# Nanobody variants against an Aquificota tetratricopeptide repeat domain protein

The target is a tetratricopeptide repeat domain protein from Aquificota, possibly a single domain of it: MSDRIDMLKKALEKDPENPLGLYGLGMEYMKMGNFEDAIVYLKKYLSVYDDQGAGYRALAQCYVKLGDIEKAIEAYERGIEQAKKYKHASMEKEFSQEIEILKGKIGKN

Starting nanobody, numbered sequentially along the chain: QWQLVESGGGLVQAGGSLRLSCTASGFTFINLAVGWYRQTAGNEREWVAFILFGDTAVYADSVKGRFTISRDNAKNTVYLQMNSLKPEDTAVYYCAAFDYGSYPPTDYWGQGTPVTVSS

Structure prediction before any mutation:
């Protein structure tokens, strides 16, 4: 699996703002449990590409794994904005449900 | 149902050339990382060449300058032109496509096409 990361890194050396390279690296670092590096690449991806919601889902999941509940909620809220823009009703519902779960965790602590 | 159809493998003498093709049905290569891995007996698969969004092509160091990857989106096909082949290029070559946008992310793999380079 580290060889796939090598391939994606070589792609970014050639094209540093390639959305697929940035998103792919973010997803590969998430698979490894390296959520800090995943966030770096996911944020770069979101800054250069008009994501329809999936990138914000991934970003929120990274923040949940790191225990940053407020940033996770913020990422899901940005994902809801994009899901509405692109008429992805099921994704919008998914993210709203995730936000309510996360808010419940804050209330129980 | 999806399918990857690979072709172009075979036996070739050192210094020769082969062109591999991989065509997808049931999904498209657009916006995927698409390319080739290879595997020799007793070893893990290793990436060879990939093409990403915007036609960004990348190569493993061992094949750079000898292999060229390209794609035809209208035919949903990726090609690997292999020139100046060496005996160490002998392997089973696998077409692979990585869909990070699906939920969960999906990897597509071909069945493999054998390439033998004789000295």
């Amino acid at each position: 699996m580290s060889d796939r990361i090598d391939m994606l890194k070589k792609a970014l050396e050639k094209d540093p703002e390639n959305p697929l390279g940035l998103y792919g690296l973010g997803m590969e670092y998430m698979k490894m449990g390296n959520f800090e590096d995943a966030i770096v690449y996911l944020k770069k991806y979101l800054s250069v590409y008009d994501d329809q919601g999936a990138g914000y889902r991934a970003l929120a999941q990274c923040y949940v794994k790191l225990g940053d509940i407020e940033k996770a909620i913020e990422a899901y809220e940005r994902g809801i904005e994009q899901a509405k823009k692109y008429k992805h009703a099921s994704m919008e519902k998914e993210f709203s449900q995730e936000i309510e779960i996360l808010k419940g965790k804050i209330g129980k602590n | 149902q999806w399918q990857l159809v690979e072709s172009g493998g075979g036996l070739v003498q050192a210094g020769g050339s082969l062109r591999l093709s991989c065509t997808a049905s049931g999904f498209t290569f657009i916006n995927l990382a698409v390319g080739w891995y290879r595997q020799t007996a007793g070893n893990e698969r290793e990436w060879v060449a990939f093409i990403l969004f915007g036609d960004t092509a990348v190569y493993a160091d061992s094949v750079k300058g000898r292999f060229t990857i390209s794609r035809d989106n209208a035919k949903n096909t990726v090609y690997l032109q292999m020139n100046s082949l060496k005996p160490e290029d002998t392997a089973v070559y696998y077409c692979a496509a990585f869909d990070y946008g699906s939920y969960p992310p999906t990897d597509y793999w071909g069945q493999g096409t054998p390439v033998t380079v004789s000295s």

All structures here are computed, and each binding outcome is predicted from them rather than measured.

## 1. Arginine in place of Tyr100

The binder's Tyr100, in CDR3, lies against target Tyr23, Gly24, Met27 and Glu28 and hydrogen-bonds to Glu28. Arginine here yields a far looser predicted binder. The variant cannot be placed reliably on the target, perhaps because a flexible, charged chain cannot cover this helix as a ring does.

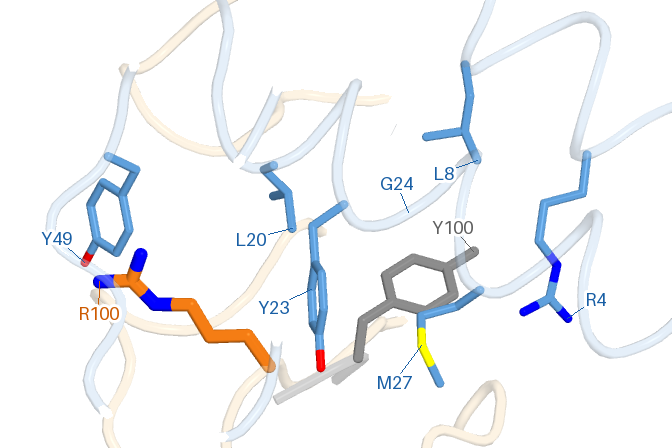
Arginine (orange) in place of Tyr100 (gray), overlaid on the earlier pose, with target Tyr23, Gly24 and Met27 (blue). These views use one predicted model apiece and draw its polar contacts as dashes; only those that persist from model to model count as bonds in the text.

## 2. Methionine in place of Phe53, tyrosine in place of Ala57

In CDR2, Phe53 rests on target Pro19 and Leu20. Its backbone hydrogen-bonds to target Asn18, and that of Ala57 to target Lys14. Owing to these replacements, the modelled complex strengthens, and both are kept. The new residues have the same partners, so the contacts neither explain the gain nor assign it.

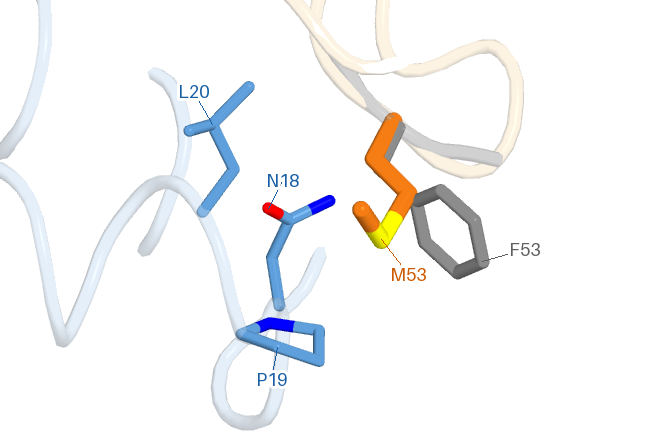
Methionine in place of Phe53, with target Asn18, Pro19 and Leu20.

## 3. Serine in place of Leu52

Leu52 of CDR2 sits among target Ala11, Asn18 and Leu20. The prediction for serine: probable large impairment. Serine only grazes the target, and binder Thr56 loses its hydrogen bonds to target Asp15 and Asn18. A small polar residue likely leaves a hydrophobic space unfilled and unsettles the loop.

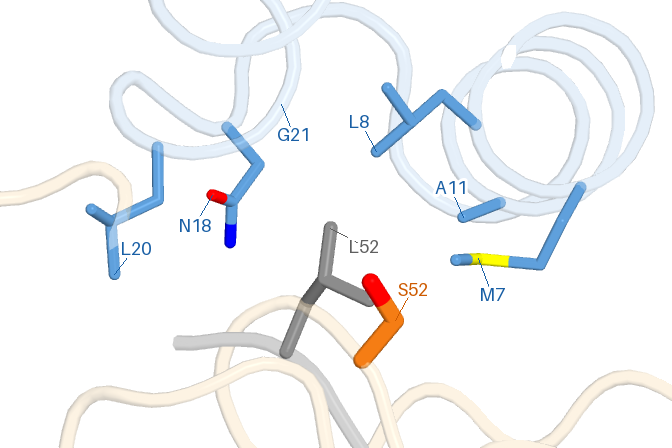
Serine in place of Leu52, with target Ala11, Asn18 and Leu20.

## 4. Aspartate in place of Pro105

Pro105 of CDR3 touches target Met27. Aspartate yields a binder predicted to match the best design so far, and is not kept. It forms a salt bridge with target Lys31 but also approaches target Glu28, so attraction and repulsion may cancel.

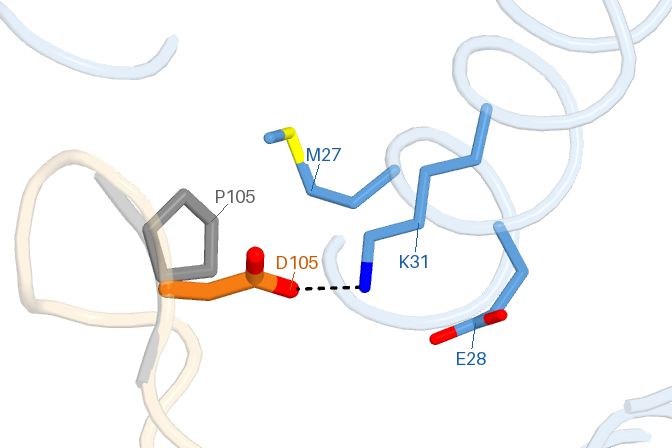
Aspartate in place of Pro105, with target Met27, Glu28 and Lys31.

## 5. Leucine in place of Tyr59

Tyr59 of CDR2 just brushes target Lys10. Owing to leucine, the computed complex weakens greatly. Leu59 makes no lasting contact, while framework Trp47 loses its hydrogen bonds to target Asp3 and Asp6 and its contact with Lys10. The tyrosine may help position that part of the binder.

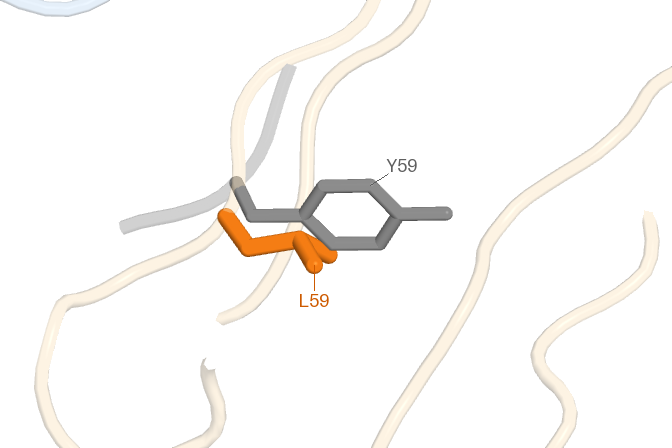
Leucine in place of Tyr59, with no target residue near enough to draw.

## 6. Isoleucine in place of Val58

Val58 of CDR2 meets target Met7, Lys10 and Ala11. Isoleucine's expected effect on binding: a probable wash, so valine stays. Ile58 touches the same residues, suggesting that its extra carbon fits but adds little.

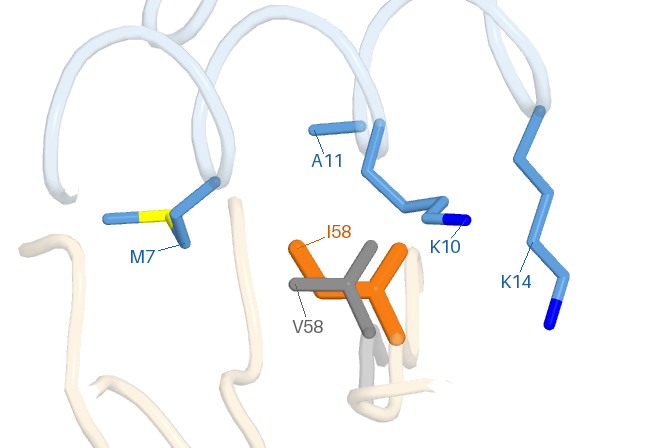
Isoleucine in place of Val58, with target Met7, Lys10 and Ala11.

## 7. Phenylalanine in place of Ala33

Ala33 of CDR1 scarcely reaches target Leu20. Phenylalanine here yields a looser predicted binder. The ring contacts target Leu8, Leu20 and Gly21, but binder Leu52, Met53 and Thr56 all lose interactions. The added bulk seems to displace CDR2.

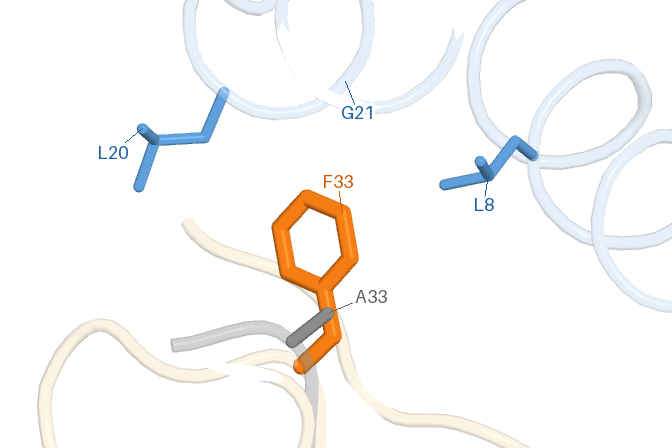
Phenylalanine in place of Ala33, with target Leu8, Leu20 and Gly21.

## 8. Isoleucine in place of Tyr100

Binder Tyr100 now covers target Leu20, Tyr23, Gly24, Met27 and Glu28, hydrogen-bonding to Arg4 and Glu28. With isoleucine, the modelled complex weakens. Only the Leu20 and Gly24 contacts survive, probably because isoleucine lacks both the ring's reach and its hydroxyl.

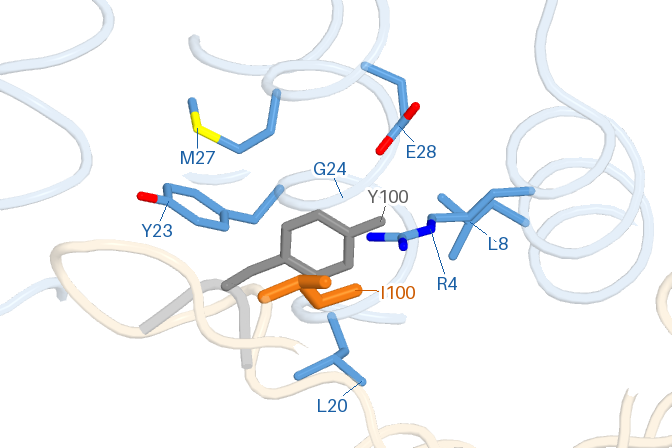
Isoleucine in place of Tyr100, with target Arg4, Leu20, Gly24 and Glu28.

## 9. Lysine in place of Leu32, alanine in place of Tyr57

Leu32 of CDR1 skims target Leu20, and binder Tyr57 bonds through its backbone to target Lys14. The prediction for the pair: probable improvement, and both are carried forward. Contacts at these positions are unchanged, leaving the gain unexplained. The Lys14 bond persists with the original alanine restored, as suits a backbone interaction.

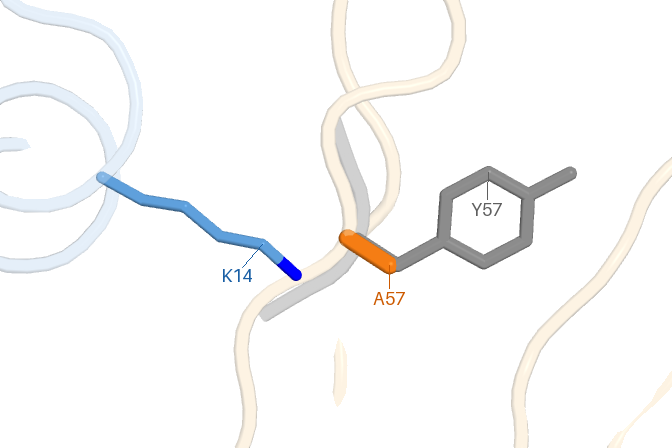
Alanine in place of Tyr57, with target Lys14.

## 10. Isoleucine in place of Val58, glutamate in place of Asp107

Binder Val58 contacts target Met7, Lys10 and Ala11, while Asp107 of CDR3 forms a salt bridge with target Arg4. Together the replacements yield a much looser computed binder. Ile58 keeps its partners, Glu107 bridges target Arg4 and Lys31, and binder Tyr103 leaves target Arg57 for Met27 and Met30. Since isoleucine alone is neutral in step 6, the longer glutamate is the likelier cause, perhaps by shifting CDR3.

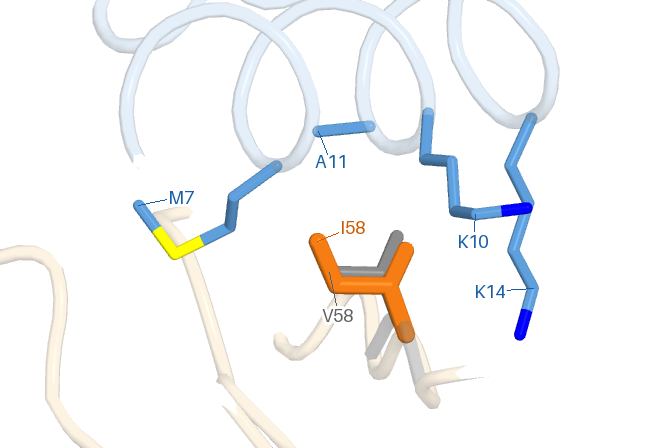
Isoleucine in place of Val58, with target Met7, Lys10, Ala11 and Lys14.

## 11. Glutamate in place of Asn31, tyrosine in place of Leu52

Asn31 of CDR1 grazes target Leu20, and binder Leu52 rests on target Ala11, Asn18 and Leu20. Owing to these replacements, the predicted complex weakens sharply. Glu31 hydrogen-bonds to target Tyr49 and Tyr52 spreads onto target Met7 and Leu8, but binder Thr56 loses its hydrogen bonds. Serine at 52 costs the same bonds, hinting that size matters there, although Glu31 may contribute.

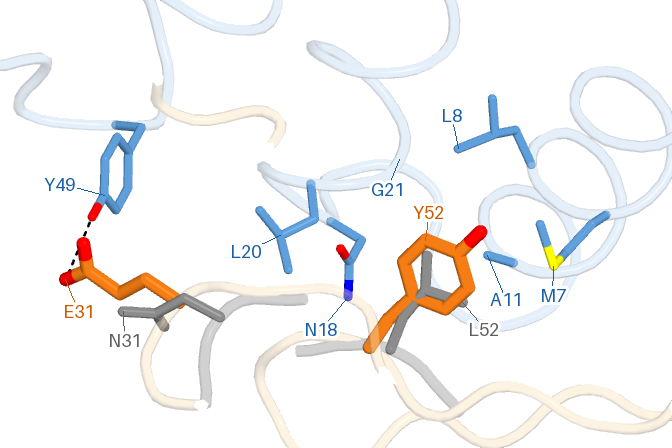
Tyrosine in place of Leu52 and glutamate in place of Asn31, with target Met7, Leu20 and Tyr49.

## 12. Tryptophan in place of Gly101

Gly101 of CDR3 makes only faint contact with target Tyr23. Tryptophan's computed effect on binding: probable improvement, and it is kept. The indole lies against target Leu20, Tyr23 and Tyr45 and hydrogen-bonds to Tyr45, while binder Ala33 and Tyr100 settle onto Leu20. It apparently covers a partly aromatic patch that glycine leaves open.

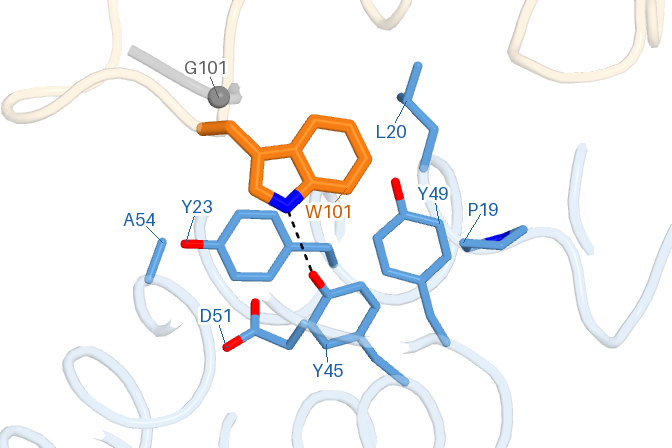
Tryptophan in place of Gly101, with target Leu20, Tyr23 and Tyr45.

## 13. Arginine in place of Ala33, phenylalanine in place of Pro105

Binder Ala33 and Pro105 touch target Leu20 and Met27, respectively. These replacements yield a far looser predicted binder, with no dependable binding geometry. Arginine may force charge and bulk into a hydrophobic spot, or losing proline may reshape CDR3; this step cannot separate the two.

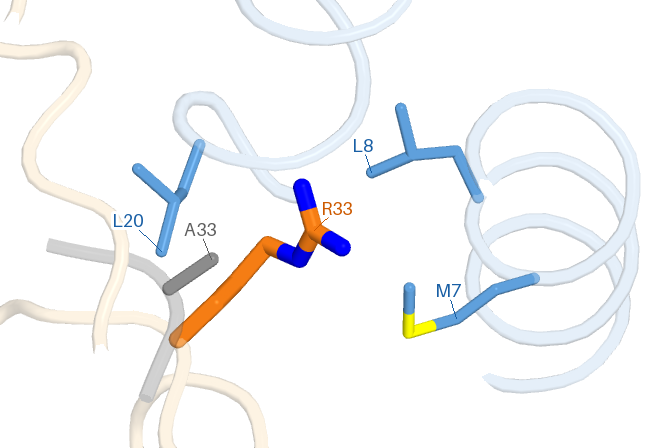
Arginine in place of Ala33, with target Met7, Leu8 and Leu20.

## 14. Glutamate in place of Lys32, tyrosine in place of Val58

Binder Lys32 brushes target Leu20, and binder Val58 sits on target Met7 and Ala11. With both replaced, the modelled complex weakens greatly. Glu32 remains peripheral, Tyr58 trades Met7 for target Lys14, and binder Thr56 loses its hydrogen bonds. The ring may be too large, though the charge reversal could also matter.

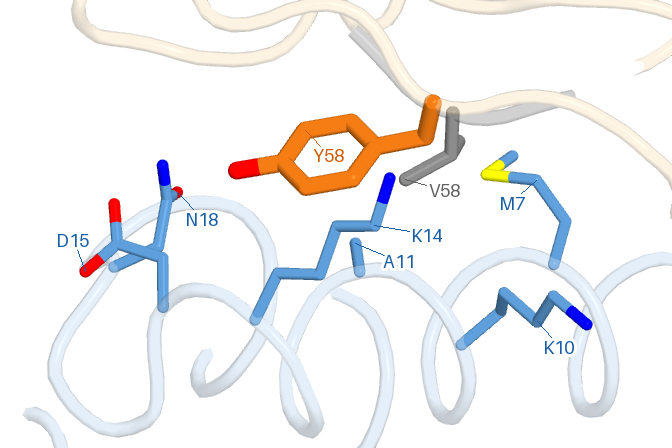
Tyrosine in place of Val58, with target Met7, Ala11 and Lys14.

## 15. Phenylalanine in place of Tyr100, isoleucine in place of Trp101

Binder Tyr100 and Trp101 share target Leu20 and Tyr23, and hydrogen-bond to target Glu28 and Tyr45, respectively. The prediction for the pair: probable severe impairment. Both bonds vanish, and Phe100 no longer touches target Met27. Purely nonpolar side chains seem insufficient here, but either replacement could dominate.

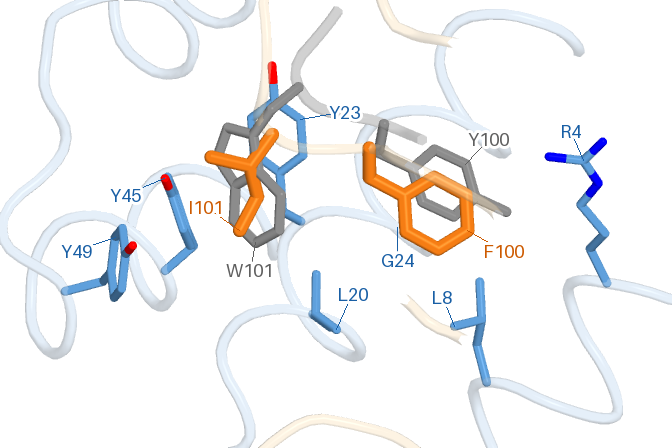
Phenylalanine in place of Tyr100 and isoleucine in place of Trp101, with target Leu20, Tyr23 and Tyr45.

## 16. Phenylalanine in place of Lys32, tyrosine in place of Val58

Binder Lys32 again starts at the edge of target Leu20, with Val58 against target Met7 and Ala11. This pair yields a much looser computed binder, for which no trustworthy arrangement emerges. Tyr58, shared with step 14, is the natural suspect, although it is never tested alone.

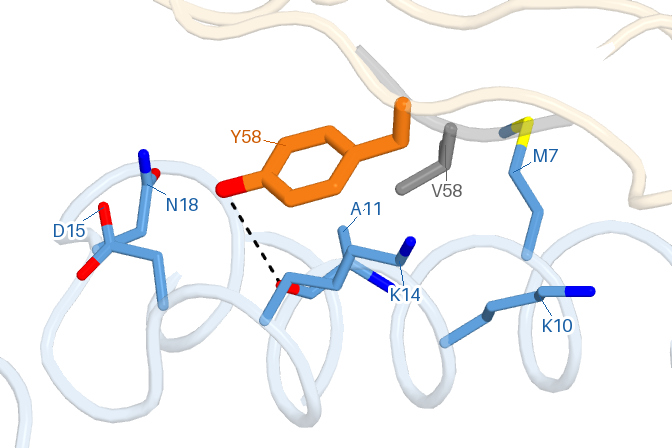
Tyrosine in place of Val58, with target Met7, Lys10 and Ala11.

## 17. Valine in place of Ala33, arginine in place of Tyr103

Binder Ala33 touches target Leu20, while Tyr103 of CDR3 leans on target Arg57 and hydrogen-bonds to Gln61. After these replacements, the predicted complex holds about as before, and neither is kept. Val33 adds target Met7 and Leu8, but binder Leu52 and Tyr100 lose Leu20. Arg103 pairs with target Glu94 yet lies beside the positive Arg57. Gains and losses plausibly balance.

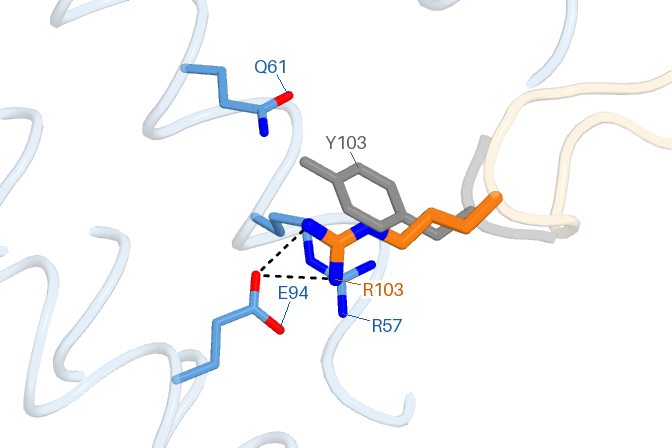
Arginine in place of Tyr103, with target Arg57, Gln61 and Glu94.

## 18. Tryptophan in place of Tyr100, proline in place of Asp107

Binder Tyr100 spans the target helix from Leu20 to Glu28, and binder Asp107 pairs with target Arg4. The expected effect on binding: probable large impairment. Trp100 keeps the tyrosine's contacts, including the Glu28 bond, whereas Pro107 finds no stable partner. The lost salt bridge or a constrained backbone may be responsible, though tryptophan's bulk cannot be excluded.

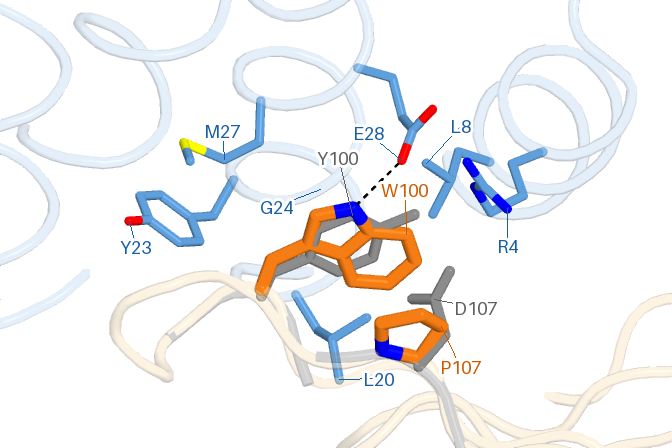
Tryptophan in place of Tyr100 and proline in place of Asp107, with target Arg4, Tyr23 and Glu28.

## What this target wants from a binder

The best design overall comes from step 12: QWQLVESGGGLVQAGGSLRLSCTASGFTFINKAVGWYRQTAGNEREWVAFILMGDTAVYADSVKGRFTISRDNAKNTVYLQMNSLKPEDTAVYYCAAFDYWSYPPTDYWGQGTPVTVSS

It differs from the start by Lys32, Met53 and Trp101, and is predicted to bind far better, through a confidently modelled interface.

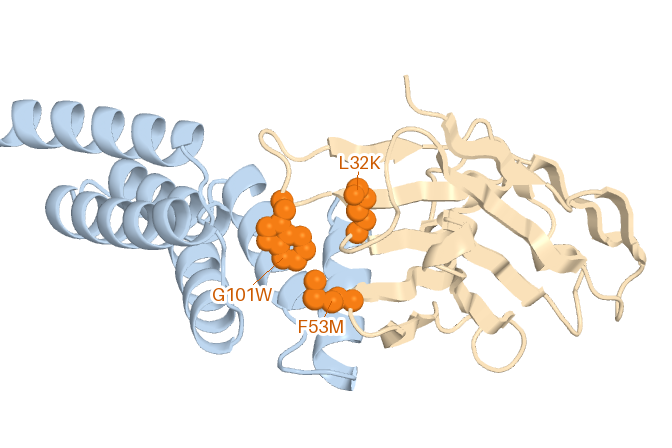
The final complex, with the target pale blue, the binder pale orange and side chains that differ from the start as orange spheres.

In CDR3, the predictions favor aromatic side chains that also hydrogen-bond: Tyr100 reaching target Glu28, and Trp101 reaching target Tyr45, both lying over Leu20 and Tyr23. They also favor the short acidic Asp107 opposite target Arg4.

In CDR2, they favor medium-sized hydrophobic residues at 52, 53 and 58, facing target Met7, Ala11, Pro19 and Leu20, with Thr56 bonded to target Asp15 and Asn18. Binder Trp47, Phe50 and Phe98 surround target Met7, and binder Tyr59 appears to give indirect support.

The predictions argue against serine at binder position 52, leucine at 59, arginine or isoleucine at 100, and large residues at 33. Less certainly, they disfavor tyrosine at 52 or 58. Added salt bridges bring no predicted gain in these variants, and new contacts tend not to help when they disturb the way CDR2 sits.